The target was a DUF2262 domain-containing protein from Gammaproteobacteria, and the sequence used may represent just one of its domains. Its binding site took in several strands, the loops near them and a helical stretch, offering a mix of aromatic, polar and acidic side chains.

Target sequence: MYADVLDRLTQCVRRDGKPDGGLEGKFDFQGEEVSVAVDPDDEEWDVILWRAKEVLSKLELYERKAKEKILQDCFSSYNDDWRQQDEPVLTEDQFLQRIKLVHIWFLGVDGVDFMYSDGGMFGGHSLISQSFDGENFTYVQMYG

The starting design was a 66-residue minibinder: MRYALVFEMEGGSGEPEFLYFLVNKEEYEKLKKLVNEDLEEALKFIPPEEVKRMKKRPFRLYAEEI

Here is the predicted structure of the unmutated complex.
């Protein structure tokens, strides 16, 4: 279902109108629009698209894995460091309900980045849960 | 945790983009020196896969409280 977006990708262009080498598309996930981009990173397209098809065909599984890493790395930091004193301490479920998937990057054969909006928890910085092996999400960074 | 090693680069729109690699206070204090004294040692605080991609274009690296 979600992997059908791969049949609708268009070429990414820079602000000067030149192609940047990647492909992009958009699809609906859980009532929200999600953007996807595929960057071949000098690999053959059939190799790169195999990874994207696998992940998008099992998107709920991979999204759950990506969110679990965000929970592991960012939950206590929100409650202890970013939360204002007049804001409620969140449960894990409340924390996870605030972040929403907004962008997926497929970066070469093994790179998969899931970007989430921060739900107002981290000063408007997006959260990127990263896989470097295409399967396990092992790092979280902020973007903004 | 509100400290980061910040990777600043030019985005596709021509505006700067910022990646934040979260660190604790002890790491932040080390990084304030390292980014000016030994860039390669500072880059070891970033996943190697990201460093490989980042070195493909000009960037600035610094430590910041966020």
């Amino acid at each position: 279902m979600y992997a059908d977006v791969l049949d609708r990708l268009t070429q990414c262009v820079r602000r000067d109108g030149k192609p940047d080498g990647g492909l992009e598309g958009k699809f609906d996930f859980q009532g929200e629009e999600v953007s996807v981009a595929v960057d071949p990173d000098d690999e053959e397209w059939d190799v790169i698209l195999w990874r994207a098809k696998e992940v998008l065909s099992k998107l709920e599984l991979y999204e759950r894995k990506a969110k679990e890493k965000i929970l592991q790395d960012c939950f206590s930091s929100y409650n202890d460091d970013w939360r204002q004193q007049d804001e409620p301490v969140l449960t894990e479920d409340q924390f996870l309900q605030r972040i929403k998937l907004v962008h997926i990057w497929f970066l070469g054969v093994d790179g998969v980045d899931f970007m989430y909006s921060d739900g107002g928890m981290f000063g408007g910085h997006s959260l990127i849960s990263q896989s470097f092996d295409g399967e396990n999400f092992t790092y979280v960074q902020m973007y903004g | 945790m509100r400290y980061a090693l910040v990777f600043e680069m030019e985005g596709g729109s021509g505006e700067p983009e910022f990646l934040y690699f979260l660190v604790n206070k002890e790491e932040y204090e080390k990084l304030k020196k390292l980014v000016n004294e030994d860039l390669e040692e500072a880059l070891k605080f970033i996943p190697p896969e990201e460093v490989k991609r980042m070195k493909k274009r000009p960037f600035r690296l610094y430590a910041e409280e966020i």

Every structure and binding effect described here came from computation, with nothing measured in a lab.

In the starting model, the binder's second strand lay along the end of the target chain, with backbone hydrogen bonds from binder Phe18 and Tyr20 to target Gly144 and Met142. The binder's third helix reached the target's Asp41, Gln130 and Phe132, while its two ends rested near the target's Trp82. Each step made substitutions in the running best and was judged against it.

## Step 1: positions 17 and 18

Together, p.Glu17Asp and p.Phe18Ala were expected to reduce affinity. Both shortened a side chain on the binder's second strand. Glu17 had rested against the target's Tyr143, which Asp17 hardly reached. Ala18 kept the backbone hydrogen bond to target Gly144 but lost the packing that the phenyl ring had supplied. The strands still paired, so thinner side-chain contact was a plausible cause.

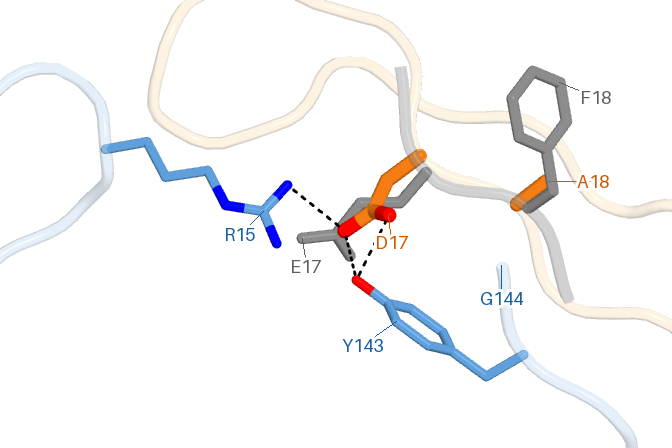
Binder substitutions p.Phe18Ala and p.Glu17Asp with target Arg15, Tyr143 and Gly144, showing old side chains in gray, new ones in orange and target residues in blue. The close-ups each come from a single predicted structure, whose polar contacts are dashed; a bond that most other predictions lack is treated as absent in the text.

## Step 2: position 56

On its own, p.Lys56Tyr was predicted to be harmful. Lys56, on the binder's third helix, had formed a salt bridge with the target's Asp41. Tyrosine, with no positive charge to offer, found no lasting partner. The binder's Leu19 and Tyr20 also lost some packing, suggesting that the salt bridge helped seat the wider interface.

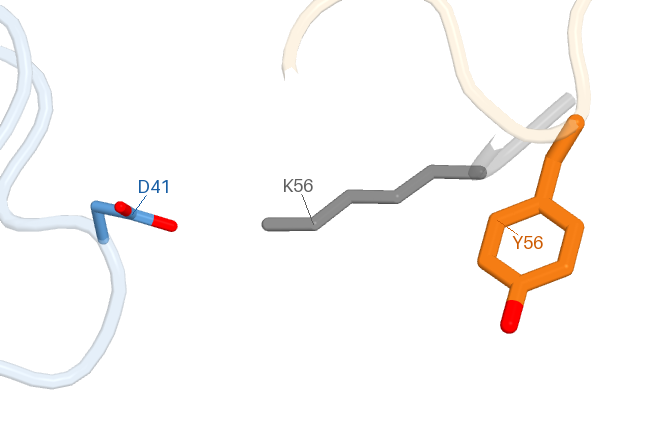
Binder substitution p.Lys56Tyr with target Asp41.

## Step 3: positions 20, 22 and 49

The combination of p.Tyr20Leu, p.Leu22Ile and p.Glu49Gln was expected to reduce affinity sharply, and the binder could no longer be placed with confidence. Previously, Tyr20 had covered the target's His125 and Met142 through Gly144, Leu22 had leaned on target Met142, and Glu49 on target Phe132. Losing the ring or moving a branch closer to the backbone might have spoiled the strand's fit, but no single cause could be separated out.

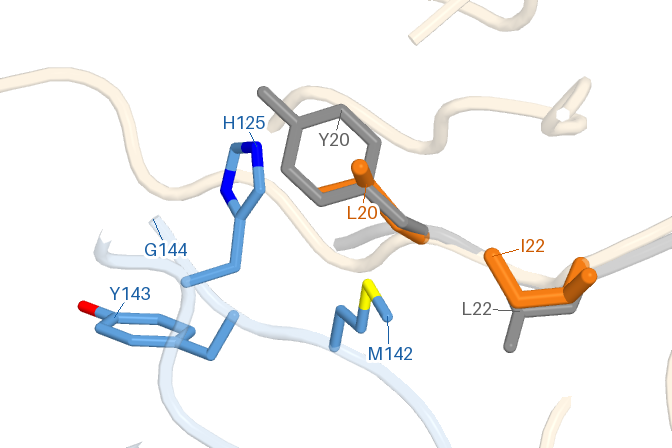
Binder substitutions p.Tyr20Leu and p.Leu22Ile with target His125, Met142, Tyr143 and Gly144.

## Step 4: positions 22 and 50

Pairing p.Leu22Gly with p.Glu50Arg was predicted to be very harmful, leaving no reliable model of the complex. Glycine removed the side chain that met the target's Met142, and its flexibility generally suits strands poorly. Glu50, on the third helix, had hydrogen-bonded to target Gln130 and Gln141 while sitting near the like-charged Asp113. Arginine might have eased that repulsion, but its own effect could not be read from this pair.

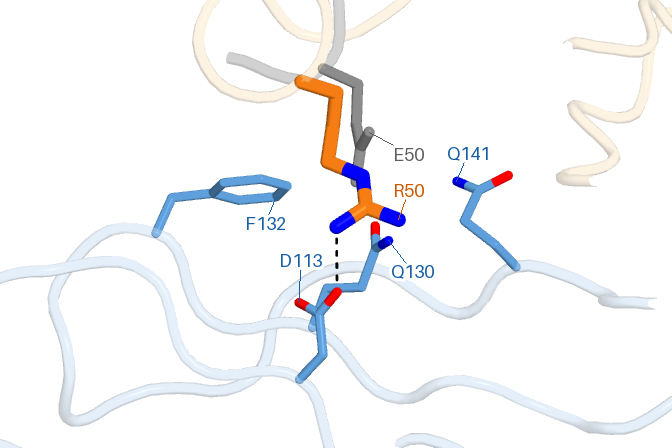
Binder substitution p.Glu50Arg with target Asp113, Gln130, Phe132 and Gln141.

## Step 5: positions 20 and 49

With p.Tyr20Arg and p.Glu49Gln, affinity was expected to stay about the same, and the running best was retained. Arg20 preserved the backbone pairing with target Met142 and still lay against His125 and Met142, as arginine's long stem allows. It gave up packing on target Tyr143 and Gly144 but hydrogen-bonded to the Gly144 backbone. Gln49 touched target Phe132 just as glutamate had, making it a less likely culprit in step 3.

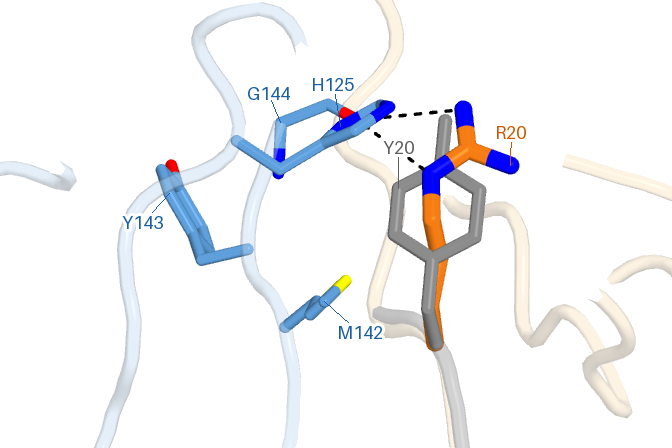
Binder substitution p.Tyr20Arg with target His125, Met142, Tyr143 and Gly144.

## Step 6: positions 18, 21 and 22

Introducing p.Phe18Met, p.Phe21Ile and p.Leu22Phe was expected to reduce affinity greatly. No trustworthy binding mode emerged. These second-strand positions had met the target at Gly144 (Phe18), Tyr139 and Gln141 (Phe21), and Met142 (Leu22). All the replacements were hydrophobic, so greasiness alone was apparently not enough, and shape probably mattered too.

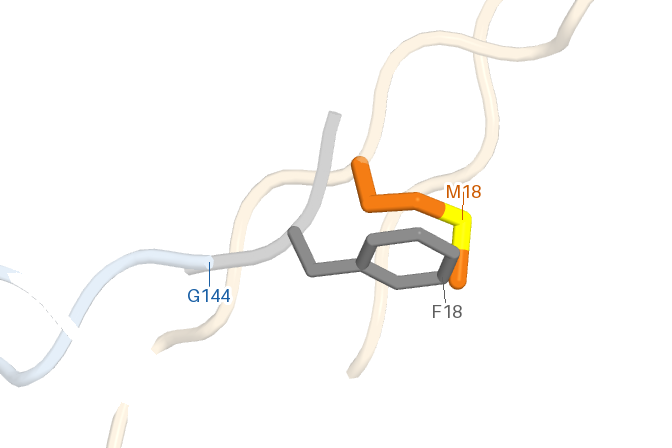
Binder substitution p.Phe18Met with target Gly144.

## Step 7: positions 22 and 56

The substitutions p.Leu22Ala and p.Lys56Ala were predicted to be severely harmful, with the binder's placement becoming uncertain. A methyl group could hardly replace either leucine's hydrophobic contact with target Met142 or lysine's salt bridge to target Asp41. Step 2 had already pointed to a cost for losing the lysine, and trimming Leu22 may have added to it.

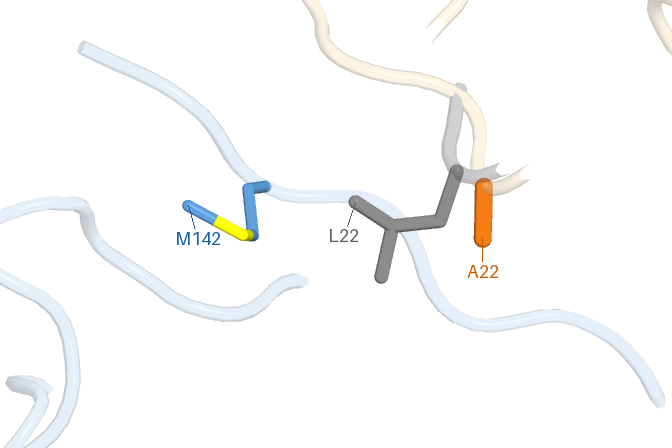
Binder substitution p.Leu22Ala with target Met142.

## Step 8: positions 18, 20 and 53

Taken together, p.Phe18Leu, p.Tyr20His and p.Arg53Trp were predicted to be harmful. Leu18 retained phenylalanine's contacts with the target's Gly144. His20 kept most of tyrosine's, losing target Tyr143 but adding a hydrogen bond to the Met142 backbone. On the third helix, Arg53 had lain against target Leu107, whereas Trp53 made no consistent contact. A rigid indole may have fitted less well than a flexible chain, though it was not tested alone.

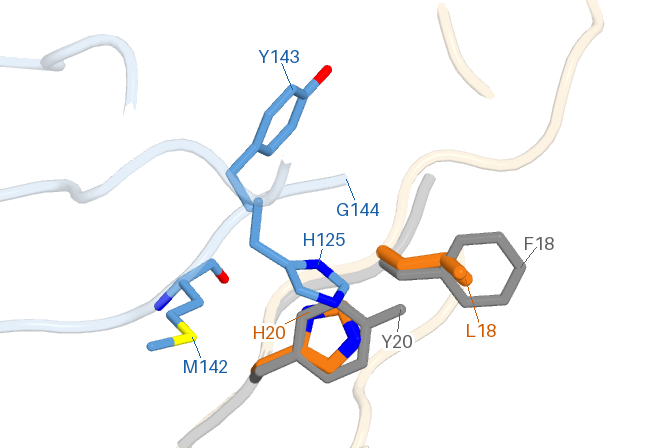
Binder substitutions p.Tyr20His and p.Phe18Leu with target His125, Met142, Tyr143 and Gly144.

## Step 9: positions 18, 19 and 47

A design carrying p.Phe18Arg, p.Leu19Ile and p.Pro47Lys was expected to have reduced affinity. Arg18 held the backbone bond to target Gly144 but no longer packed against it. Leu19 had spanned the target's Gln141 and Tyr143, while Ile19 reached only Gln141. In the binder's loop, Lys47 met target Phe132 and Tyr139 as proline had. As in step 1, weaker coverage of the target's last residues offered a possible explanation.

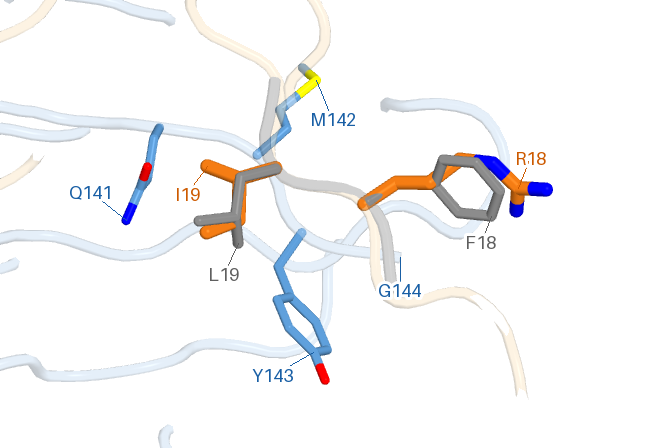
Binder substitutions p.Phe18Arg and p.Leu19Ile with target Gln141, Met142, Tyr143 and Gly144.

## Step 10: positions 7, 21 and 53

Combining p.Phe7Gln, p.Phe21Lys and p.Arg53Gln was expected to enhance affinity greatly, and this design became the running best. Phe21 had packed against the target's Tyr139 and Gln141. Lys21 kept the Tyr139 contact and formed a salt bridge with target Asp73, a good match for a side chain with a hydrocarbon stem and a charged tip.

On the binder's first strand, Gln7 brushed target Gln141 where phenylalanine had made no stable contact, and Gln53 stayed against target Leu107. Binder Met1 and Tyr20 lost some contacts. The salt bridge was the most conspicuous gain, but the credit belonged to the substitutions as a group.

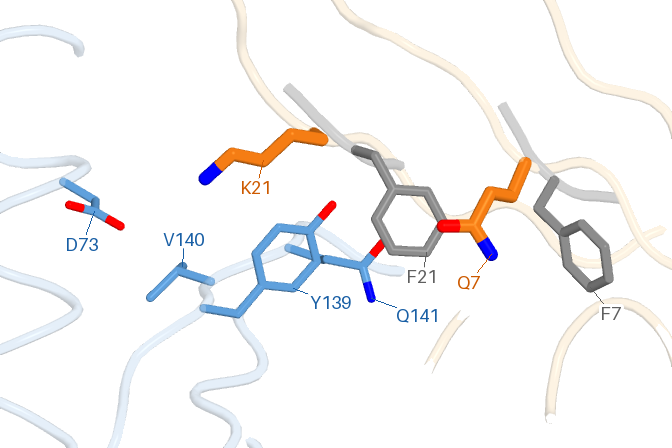
Binder substitutions p.Phe21Lys and p.Phe7Gln with target Asp73, Tyr139, Val140 and Gln141.

## Step 11: positions 1, 17 and 52

Adding p.Met1Leu, p.Glu17Pro and p.Lys52Ile was predicted to be highly harmful. Leu1 lost the backbone hydrogen bond that Met1 had made to target Asp81, and Pro17 only grazed target Tyr143, where glutamate had packed. In the running best, Lys52 on the third helix had formed a salt bridge with target Asp41, which isoleucine could not do. The binder shifted, and its Gln53 left target Leu107. Proline's poor fit in strands and the lost charge could both have contributed.

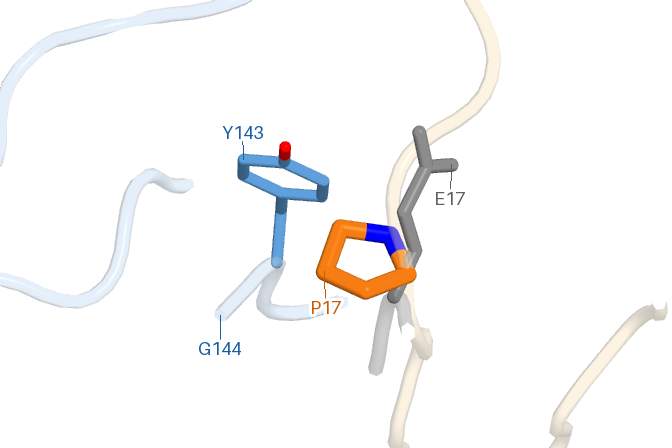
Binder substitution p.Glu17Pro with target Tyr143 and Gly144.

## Step 12: positions 2, 12 and 47

A steep reduction in affinity was expected from p.Arg2Tyr, p.Gly12Asn and p.Pro47Asn, which left no dependable bound arrangement. Arg2, on the first strand, had rested on the target's Asp81 and Trp82. Among the binder's loop residues, Gly12 had skimmed target Arg15, and Pro47 had packed against target Phe132 and Tyr139. Replacing glycine and proline can alter loop shape, but the contacts did not reveal the cause.

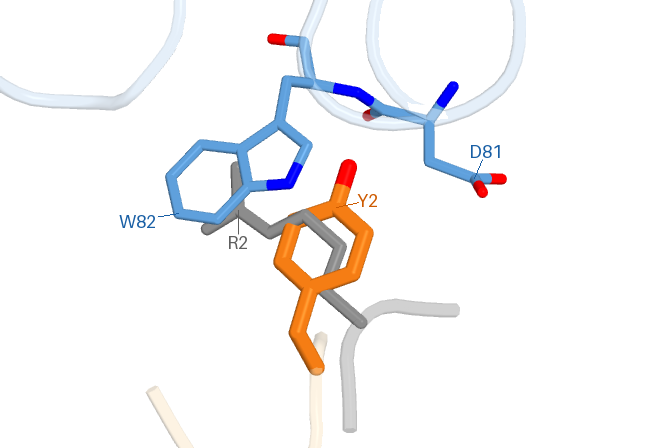
Binder substitution p.Arg2Tyr with target Asp81 and Trp82.

## Step 13: position 50

By itself, p.Glu50Gln was predicted to be harmless but no real help, so it was not carried forward. Glutamine, nearly the same shape as glutamate, kept the hydrogen bonds to target Gln130 and Gln141. These neutral partners apparently did not need a negative charge, and simply removing it brought no clear gain.

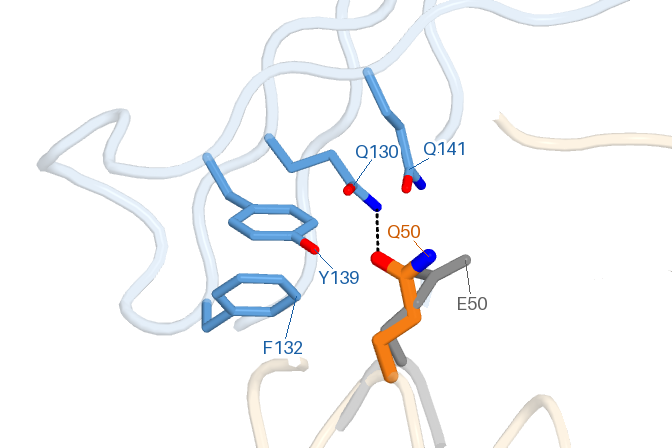
Binder substitution p.Glu50Gln with target Gln130, Phe132, Tyr139 and Gln141.

## Step 14: positions 2 and 49

The pair p.Arg2Ala and p.Glu49Gly was predicted to be helpful, and both joined the running best. Ala2 still touched the target's Asp81 but lost Trp82. On the third helix, Gly49 scarcely met target Phe132, while the neighbouring Glu50 now packed against that ring. Removing bulk may have let the helix settle differently, although these mostly diminished contacts did not readily explain the improvement.

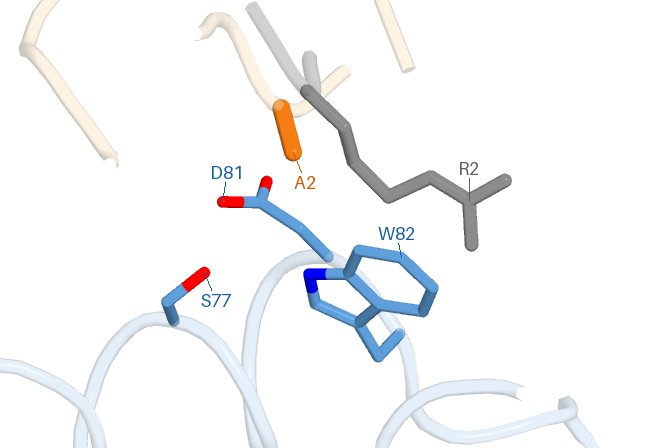
Binder substitution p.Arg2Ala with target Ser77, Asp81 and Trp82.

## Step 15: positions 21 and 46

Making p.Lys21Gln and p.Ile46Pro was expected to reduce affinity substantially. Gln21 packed against and hydrogen-bonded to the target's Tyr139, but the salt bridge with target Asp73 was gone. In the loop, Pro46 made only glancing contact with Tyr139, like isoleucine before it, and binder Glu50 gained packing on the same ring. The result supported an important role for the charge at position 21, though proline may also have strained the loop.

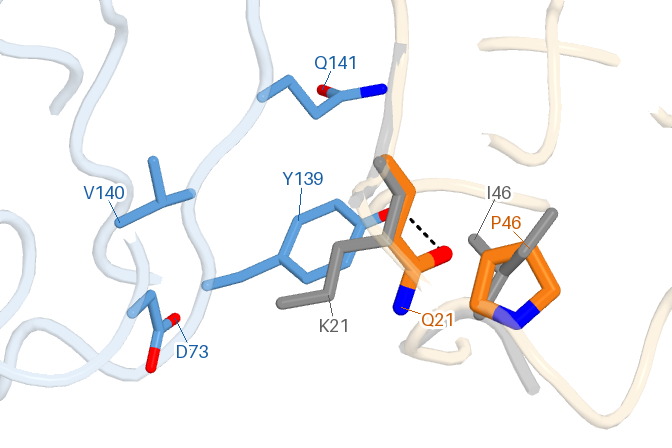
Binder substitutions p.Lys21Gln and p.Ile46Pro with target Asp73, Tyr139, Val140 and Gln141.

## Step 16: position 50

The single substitution p.Glu50Lys was expected to enhance affinity, and it entered the running best. Lys50 kept the hydrogen bonds to target Gln130 and Gln141 and the packing on Phe132, and also reached Tyr139. Elsewhere, binder Gln7 and Glu17 gained hydrogen bonds to target Gln141 and Tyr143 respectively, and binder Leu22 met target Cys74. Binder Phe18 lost its backbone bond to target Gly144, and binder Pro47 left Phe132.

Since glutamine had made little difference, lysine's reach or its positive charge beside aromatic rings probably mattered. Arginine shares those traits, but had been tried only alongside p.Leu22Gly.

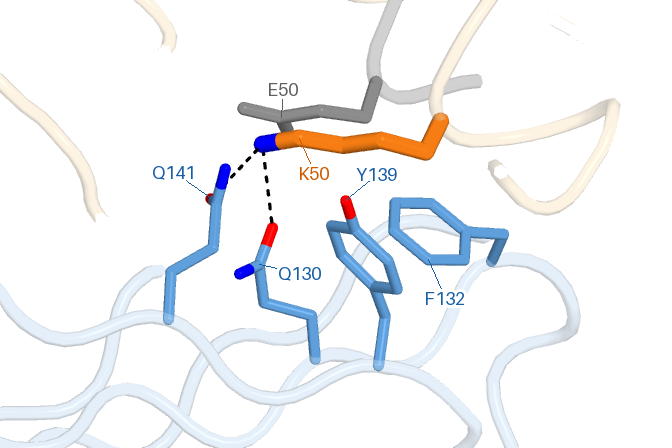
Binder substitution p.Glu50Lys with target Gln130, Phe132, Tyr139 and Gln141.

## The resulting design

The best design overall carried p.Arg2Ala, p.Phe7Gln, p.Phe21Lys, p.Glu49Gly, p.Glu50Lys and p.Arg53Gln. Its interface was modelled with confidence, and its predicted affinity was far better than the starting design's.

Final sequence: MAYALVQEMEGGSGEPEFLYKLVNKEEYEKLKKLVNEDLEEALKFIPPGKVKQMKKRPFRLYAEEI

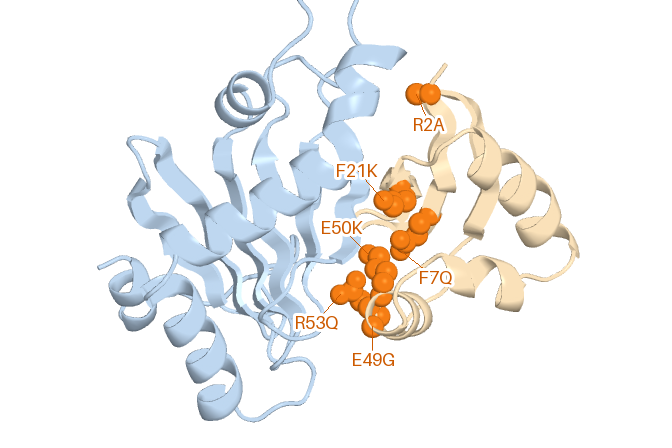
The whole final complex, with the target in pale blue, the binder in pale orange and side chains that differ from the start as orange spheres.

## What this target wants

The predictions favored a binder strand paired with the target's Met142 backbone through position 20, where tyrosine was retained and arginine appeared tolerable. Around it, they favored Glu17 against target Tyr143, Leu19 across target Gln141 and Tyr143, and Leu22 on target Met142 and Cys74. Every design that replaced Leu22 lost its confident placement, and every one that replaced Phe18 fared worse, although other substitutions always came along.

They also favored well-placed lysines: binder Lys21 for target Asp73, Lys56 and perhaps Lys52 for target Asp41, and Lys50 among the target's Gln130, Gln141, Phe132 and Tyr139. Binder Gln7 supplied a polar partner for target Gln141, while Ile46 and Pro47 covered target Tyr139 and Ile66 covered target Trp82. Small residues at binder positions 2 and 49 did well as a pair.

The predictions argued against removing the charges facing target Asp73 and Asp41, and against shortening or reshaping the side chains at binder positions 17, 18, 19 and 22. New prolines at binder positions 17 and 46, and new aromatic rings at 2, 53 and 56, appeared only in designs with weaker predicted binding.